The surface that this nanobody covered on large ribosomal subunit protein bL25, from Myxococcota, was a patch of strands bordered by loops and a helix.

Target sequence, possibly one domain of the protein: MELSKVSATARATKGKGPARRLRASGQIPAVTYGKGRAARSLAVSPEQVADVLQSERGVNSVIELEVDGKEKLNVLIGEYQYHPVTRRLLHADFIEVDLNDPVEVKVPLELTGKAQGVVMGGKLQQVFLEVPVRCVPTKIPTKILHDVTELQIEQQVSAADLKLPEGVEILLPPKKTLATIATDRRAKSAEDEGAEDEKKKK

Starting nanobody: QVQLVETGGGLVQAGGSLRLSCATSGFTFSIAAMGWYRQAPGKERELVASINRRMLTMYADSVKGRFTISRDNAKNTISLEMNSLKPDDTAVYYCNIIGSFDDEEDNWGQGTQVTVSS

The predicted pose of the binder on its target:
């Protein structure tokens, strides 16, 4: 688990001309704000930001933002945008965080083990690929693991069943179903009922 | 054309409350990070509260615990609930888009005056 690093240069100028020249030189505009500081205009490497976005934690990465080679801030990615056609990063903004203050984030849920219900012919259906949690930025887990080896046909994994690392609070109701094991027949029937309910609302 | 219209300011006694509102148009509100700024005469405009599209909020230390920012994407508005007001909160309050998304023009509205008397 490594802290991501992004280098930034403070900018004094704003507007169409400076921003266009910045992108032509291979950098993108950014802003850092939060934690009682005035917002600051920055220039950052889109390659460094893209590397963070492609990392294991993605947008939930805690970043050490180094401004002008001397000031270091702890930040999360607040906003970013890719050009819809060229796929180039257009901007990325950073929110300064206090490492002791909890934040709310979504964390991947990974089910492990070979469920006995699947061995016996059922189908594992994972309803939540990510779960919302509250924790301090340094304790954001890369993923939440849950062993489903003993899960049987027609059994469910609920939010209350997860074993969370210390300092991590799940933000779902305890009874919320995260995964279930169904037969092909029942899984198809439940899917059909959901679609029919949506049609009735029309 | 980005348009921002601030309302809800006024005169209030110290310890009182106000709710500011900002009506927006001319940009895609639902994906923009939005903020409330304030500026006293002769001082720099400062960001006092922000909210992004994921509802992550941040506050200046001077207002933390007293101010609450919120957004309504259906109405393209943001609001600022200001409680326990102090004379130091006296300023013209502005809303705007935060960050580099549309860094190319000044889009500031008229603002709304908040005056806190002792």
């Amino acid at each position: 688990m490594e802290l991501s690093k992004v280098s930034a240069t403070a900018r004094a100028t704003k507007g169409k001309g400076p921003a266009r020249r910045l992108r032509a030189s291979g950098q993108i505009p950014a802003v850092t704000y939060g934690k009682g500081r005035a917002a600051r205009s920055l220039a950052v490497s889109p390659e460094q930001v893209a590397d963070v976005l492609q990392s294991e934690r993605g947008v939930n990465s805690v970043i050490e933002l180094e401004v002008d080679g001397k000031e270091k801030l702890n930040v999360l990615i607040g906003e970013y945008q890719y050009h819809p056609v060229t796929r180039r990063l257009l901007h990325a903004d950073f929110i300064e965080v206090d490492l002791n203050d909890p934040v709310e984030v979504k964390v991947p849920l990974e089910l492990t083990g070979k469920a006995q219900g699947v061995v016996m012919g059922g189908k594992l259906q994972q309803v939540f690929l990510e779960v919302p949690v509250r924790c301090v930025p340094t304790k954001i887990p890369t993923k939440i693991l849950h062993d489903v080896t003993e899960l049987q046909i027609e059994q469910q994994v609920s939010a209350a069943d997860l074993k969370l690392p210390e300092g991590v609070e799940i933000l779902l109701p305890p009874k919320k179903t995260l995964a279930t094991i169904a037969t092909d027949r029942r899984a198809k029937s439940a899917e059909d009922e959901g679609a029919e309910d949506e049609k009735k609302k029309k | 054309q980005v348009q921002l219209v601030e309302t809800g300011g006024g005169l209030v006694q110290a310890g009182g409350s106000l709710r500011l509102s900002c009506a927006t148009s001319g940009f895609t509100f639902s994906i923009a990070a939005m903020g409330w700024y304030r500026q006293a005469p002769g001082k720099e405009r400062e960001l006092v509260a922000s909210i992004n599209r994921r509802m992550l909020t941040m506050y200046a230390d001077s207002v933390k615990g007293r101010f609450t920012i919120s957004r309504d994407n259906a109405k393209n508005t943001i609001s600022l609930e200001m409680n326990s007001l102090k004379p130091d909160d006296t300023a013209v309050y502005y809303c705007n888009i935060i960050g580099s998304f549309d860094d190319e023009e000044d889009n500031w509205g008229q603002g709304t005056q908040v005056t806190v008397s002792s």

Every gain, loss or lack of change described here, like every structure, was computed rather than measured. Each mutant was built from and compared with the template, the best design up to that point. Edits always refer to the nanobody, numbered sequentially along its chain.

## Mutant 1

Asn52Tyr + Tyr59His altered two CDR2 residues whose contacts were unknown, because the starting design could not be placed reliably on the target. Predicted affinity fell. The mutant's placement was equally uncertain, so contacts offered no explanation.

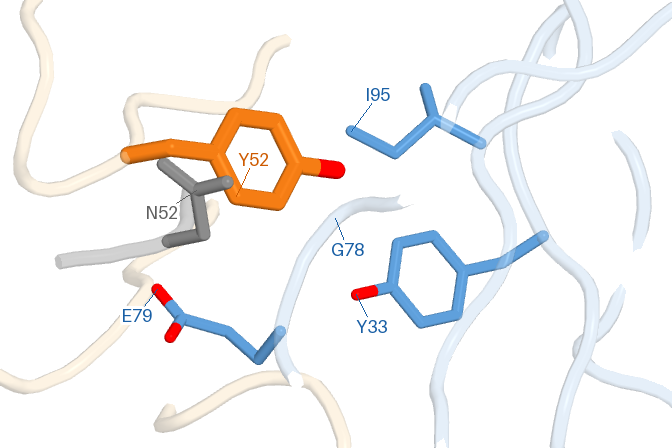
Asn52Tyr with the target's Tyr33, Gly78, Glu79 and Ile95, showing the old side chain in gray, the new one in orange and target residues in blue. In every panel, a dashed line is a polar contact in that particular model; the discussion ignores those that don't recur across predictions.

## Mutant 2

Ser50Val replaced a CDR2 hydroxyl, also without known partners, with a branched hydrophobic group. Predicted binding was weaker. Again no dependable pose emerged to show why, and the starting design remained the template.

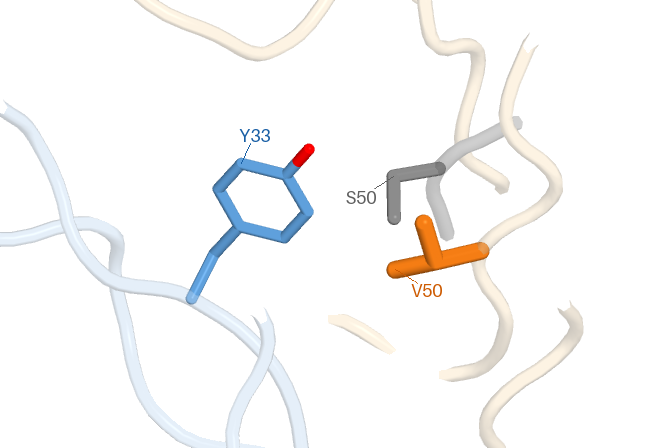
Ser50Val with the target's Tyr33.

## Mutant 3

Ile31Thr + Arg53Ser + Met58Asn put smaller polar side chains at one CDR1 and two CDR2 positions, none with established contacts. Predicted affinity rose sharply, and this mutant became the template.

A well-defined pose appeared. Thr31 grazed the target's Glu79, and Ser53 hydrogen-bonded to that glutamate through both side chain and backbone. Asn58 lay against the target's Gly34 and Ile95 and hydrogen-bonded to the backbone of Lys35 and Glu96. Short polar groups probably suited these exposed partners, though no single edit could be credited.

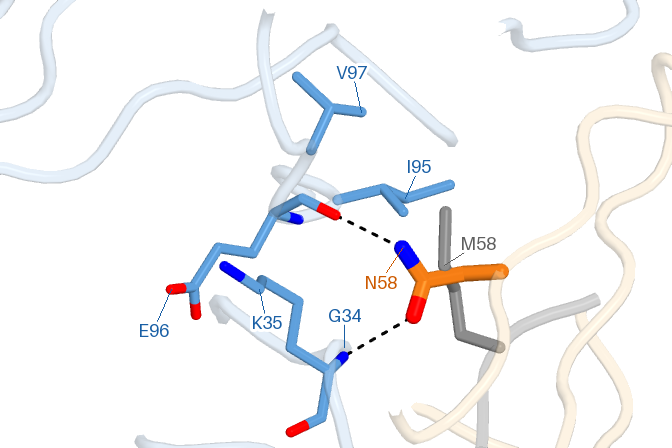
Met58Asn with the target's Gly34, Lys35, Ile95 and Glu96.

## Mutant 4

Arg54Leu + Leu56Asn changed an arginine resting on the target's Val59 and a leucine resting on its Leu76 and Ile95. Predicted binding was far weaker, with no reliable pose. A polar amide plausibly suited that hydrophobic patch poorly, but losing the arginine may also have mattered.

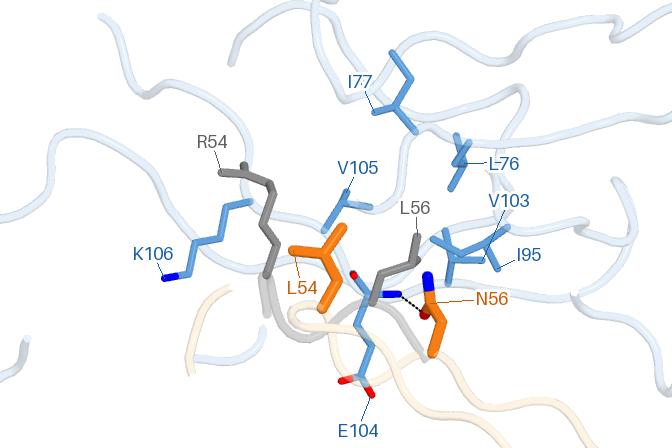
Arg54Leu + Leu56Asn with the target's Leu76, Ile77, Ile95 and Val105.

## Mutant 5

In Met55Phe + Phe101Asp, the methionine had only brushed the target's Glu104, while the CDR3 phenylalanine had packed against its Pro29 and His91. Predicted affinity fell steeply, and the pose became uncertain. Putting a charge in place of a nonpolar contact was a likely cost, although the new ring at 55 could have contributed.

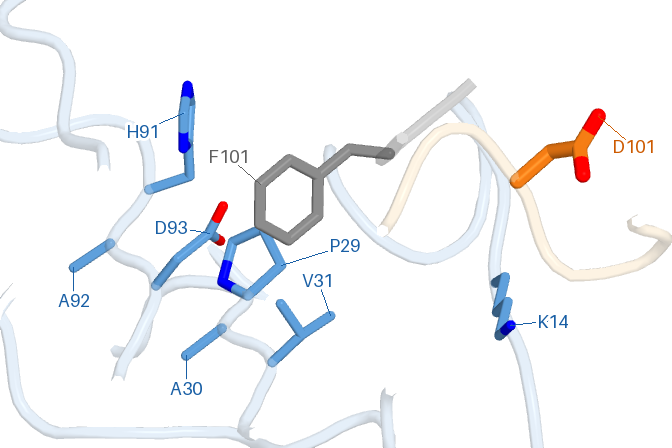
Phe101Asp, laid onto the template's pose, with the target's Pro29, Val31, His91 and Asp93.

## Mutant 6

Leu56Ile + Asp102Glu made two conservative swaps, at the leucine touching the target's Leu76 and Ile95 and an aspartate touching its Lys16. The result was much weaker predicted binding.

Ile56 kept the target's Ile95 but exchanged Leu76 for Val105, and Glu102 formed a salt bridge with the target's Arg23. The nanobody's Arg54 gained a hydrogen bond to target Asn60, while its Leu47 left target Arg37 and Ala38. These shifts did not clearly explain so large a loss; a new salt bridge was no guarantee of improvement.

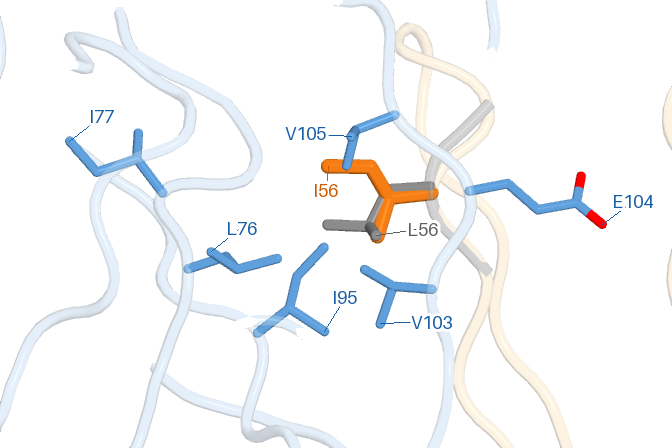
Leu56Ile with the target's Leu76, Ile95 and Val105.

## Mutant 7

Glu105Pro replaced a CDR3 residue that had no persistent contact with the target. Predicted affinity was essentially unchanged, and the template stayed. Proline found no steady partner either, which probably explained the tolerance.

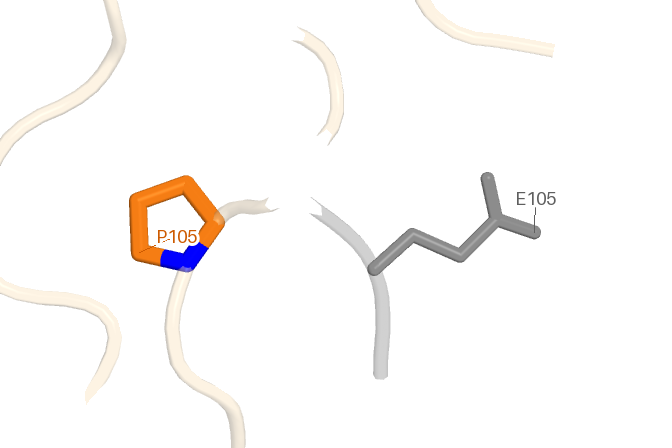
Glu105Pro, with the old nanobody laid onto the new pose and no target residue near enough to draw.

## Mutant 8

Ser50Arg + Phe101Arg + Asp103Asn altered a serine against the target's Tyr33, the phenylalanine on its Pro29 and His91, and an aspartate with no lasting partner. Predicted binding weakened greatly, and the nanobody could no longer be placed confidently. Long, charged arginines may have fitted badly at the two packing sites, but the edits were not separated.

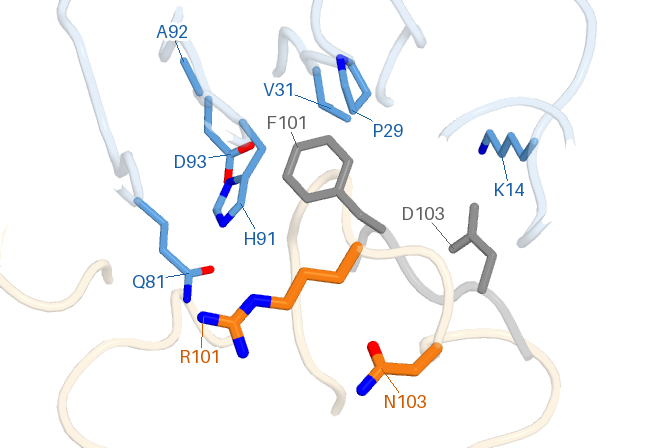
Phe101Arg + Asp103Asn with the target's Lys14, Pro29, Gln81 and His91.

## Mutant 9

Tyr59Arg exchanged a ring that just reached the target's Lys35 for a positive side chain. Predicted affinity stayed about level, so the edit was not kept.

Arg59 touched Lys35 just as lightly, suggesting a peripheral position. Elsewhere, the nanobody's Ser100 gained hydrogen bonds to target His91 and Asp93, and its Leu47 lost target Ala38.

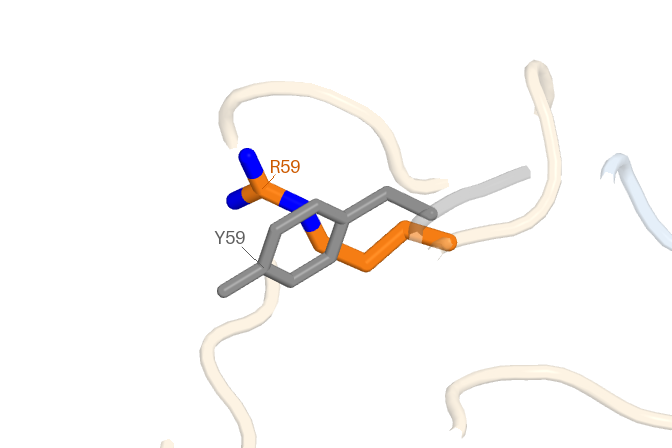
Tyr59Arg, with no target residue near enough to draw.

## Mutant 10

Leu56Glu + Phe101Thr made two hydrophobic residues polar, one from the target's Leu76 and Ile95 patch and one from its Pro29 and His91 patch. A large fall in predicted affinity followed, without a trustworthy pose. Nonpolar packing was probably disrupted at either site or both.

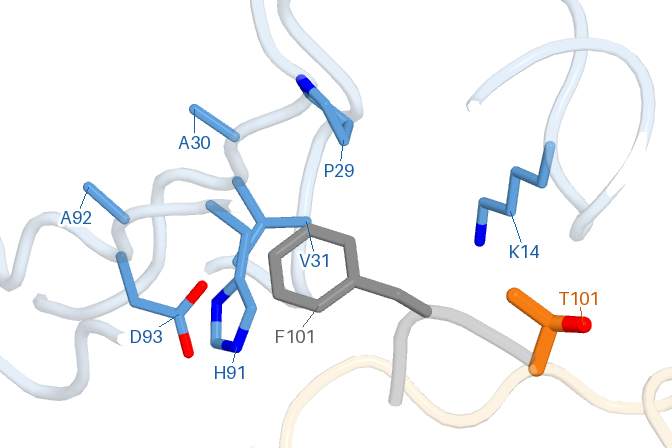
Phe101Thr, laid onto the template's pose, with the target's Pro29, Val31 and His91.

## Mutant 11

Ala33Val + Ser53Arg + Asn58Met enlarged an alanine in light contact with the target's Tyr33 and Glu79, and restored two starting residues. Ser53 had hydrogen-bonded to target Glu79, and Asn58 to the backbone of target Lys35 and Glu96.

Predicted binding was far weaker, and the defined pose vanished. This fitted a role for those hydrogen bonds, although crowding by the valine could not be excluded.

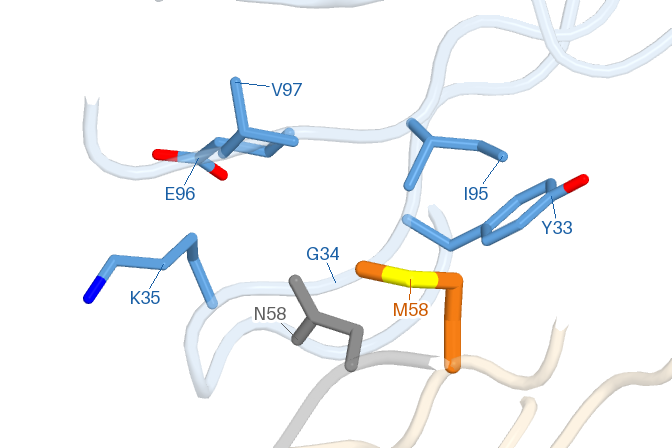
Asn58Met with the target's Gly34, Lys35, Ile95 and Glu96.

## Mutant 12

Tyr59Gln + Phe101Thr changed the tyrosine skimming the target's Lys35 and the phenylalanine on its Pro29 and His91. Predicted affinity dropped sharply, leaving no reliable pose. Because position 59 had tolerated arginine, the polar threonine at 101 was the likelier cause.

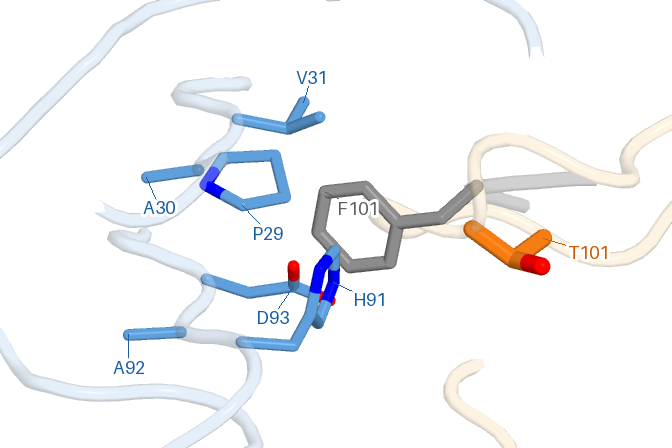
Phe101Thr with the target's Pro29, Val31 and His91.

## Mutant 13

Leu56Gly removed the side chain that lay on the target's Leu76 and Ile95. This single edit made predicted binding much weaker and the placement uncertain. The leucine therefore appeared to be a hydrophobic anchor, though glycine may also have loosened the loop.

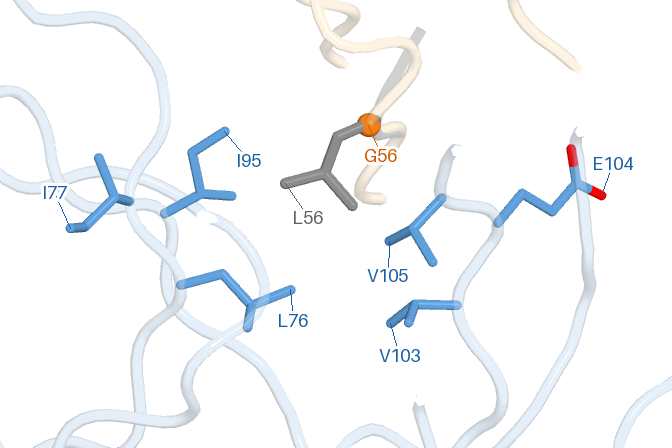
Leu56Gly, laid onto the template's pose, with the target's Leu76, Ile95 and Val105.

## Mutant 14

Asn52Ser + Phe101Val shrank an asparagine touching the target's Ile95 and the phenylalanine touching its Pro29 and His91. Predicted affinity rose, and both edits entered the template.

Ser52 sat against the target's Gly78. Val101 kept Pro29 and His91 and added a backbone-to-backbone hydrogen bond with target Gly15. The nanobody's Ser53 and Arg54 gained hydrogen bonds to the backbone of target Gly78 and Val59, respectively, and its Ala33 settled on target Tyr33. Meanwhile, Ser53 lost its backbone bond to Glu79, and nanobody Leu47 left target Tyr33 and Ala38.

Smaller side chains may have let the loops sit closer. Valine resembles threonine in shape but lacks the hydroxyl, suggesting that position 101 needed nonpolar character more than a ring, although Ser52's contribution was not isolated.

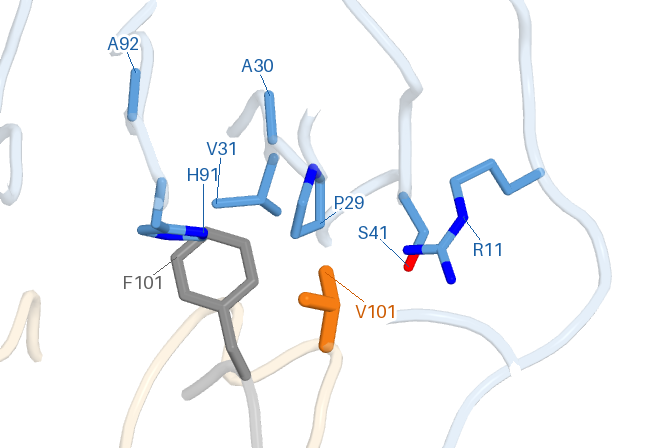
Phe101Val with the target's Pro29, Val31 and His91.

## Mutant 15

Gly99Ala added a methyl group to a CDR3 residue in faint contact with the target's Val31 and His91. Predicted binding was stronger, and the edit was kept.

Ala99 packed against the target's Val31 and Asp93. The backbones of nanobody Ser100 and Val101 gained hydrogen bonds to target His91 and Arg23, respectively, and nanobody Thr31 reached target Gln81. The methyl probably filled a small gap and may have steadied the loop.

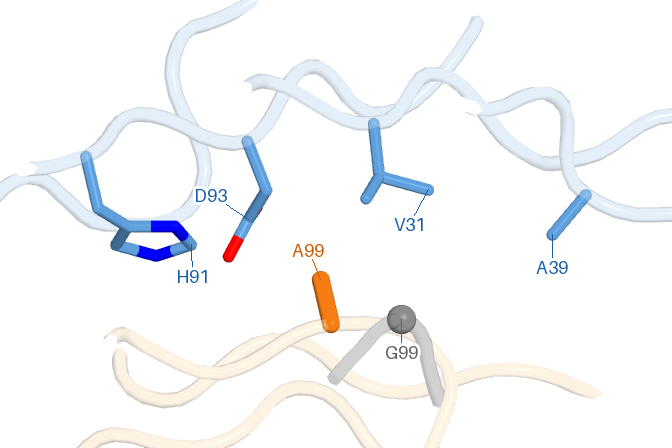
Gly99Ala with the target's Val31, His91 and Asp93.

## What the target wanted

Mutant 15 was the best design overall, with a confidently modelled interface and far stronger predicted binding than the start. It carried Ile31Thr + Asn52Ser + Arg53Ser + Met58Asn + Gly99Ala + Phe101Val.

Final nanobody: QVQLVETGGGLVQAGGSLRLSCATSGFTFSTAAMGWYRQAPGKERELVASISSRMLTNYADSVKGRFTISRDNAKNTISLEMNSLKPDDTAVYYCNIIASVDDEEDNWGQGTQVTVSS

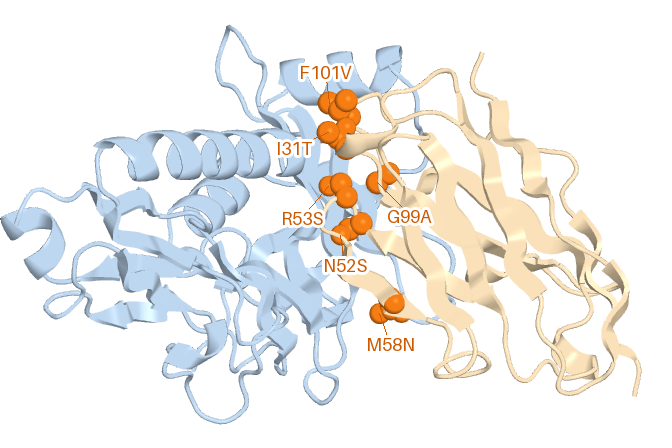
The final complex, with the target in pale blue, the nanobody in pale orange and side chains that differ from the start as orange spheres.

The predictions favored nonpolar side chains at three nanobody positions: leucine at 56 on the target's Leu76 and Ile95, alanine at 99 on its Val31 and Asp93, and valine at 101, which ended up against its Gln81, Leu90 and His91. Positions 56 and 99 had the firmest evidence, each having been edited alone.

Around these, the predictions favored small polar residues at nanobody positions 31, 52, 53 and 58, facing the target's Gly78, Glu79 and the backbone of Lys35 and Glu96. In the final model, nanobody Arg54 also hydrogen-bonded to target Val59, Ile77 and Asn60, and CDR3's acidic residues 102 to 105 met target Arg11, Lys14 and Lys16. Nanobody positions 59 and 105 each tolerated a substitution when tested alone.

The predictions argued against removing the side chain at 56 and, mostly from combined edits, against polar or charged residues at 56 or 101, larger residues at 50, and a return to long side chains at 53 and 58.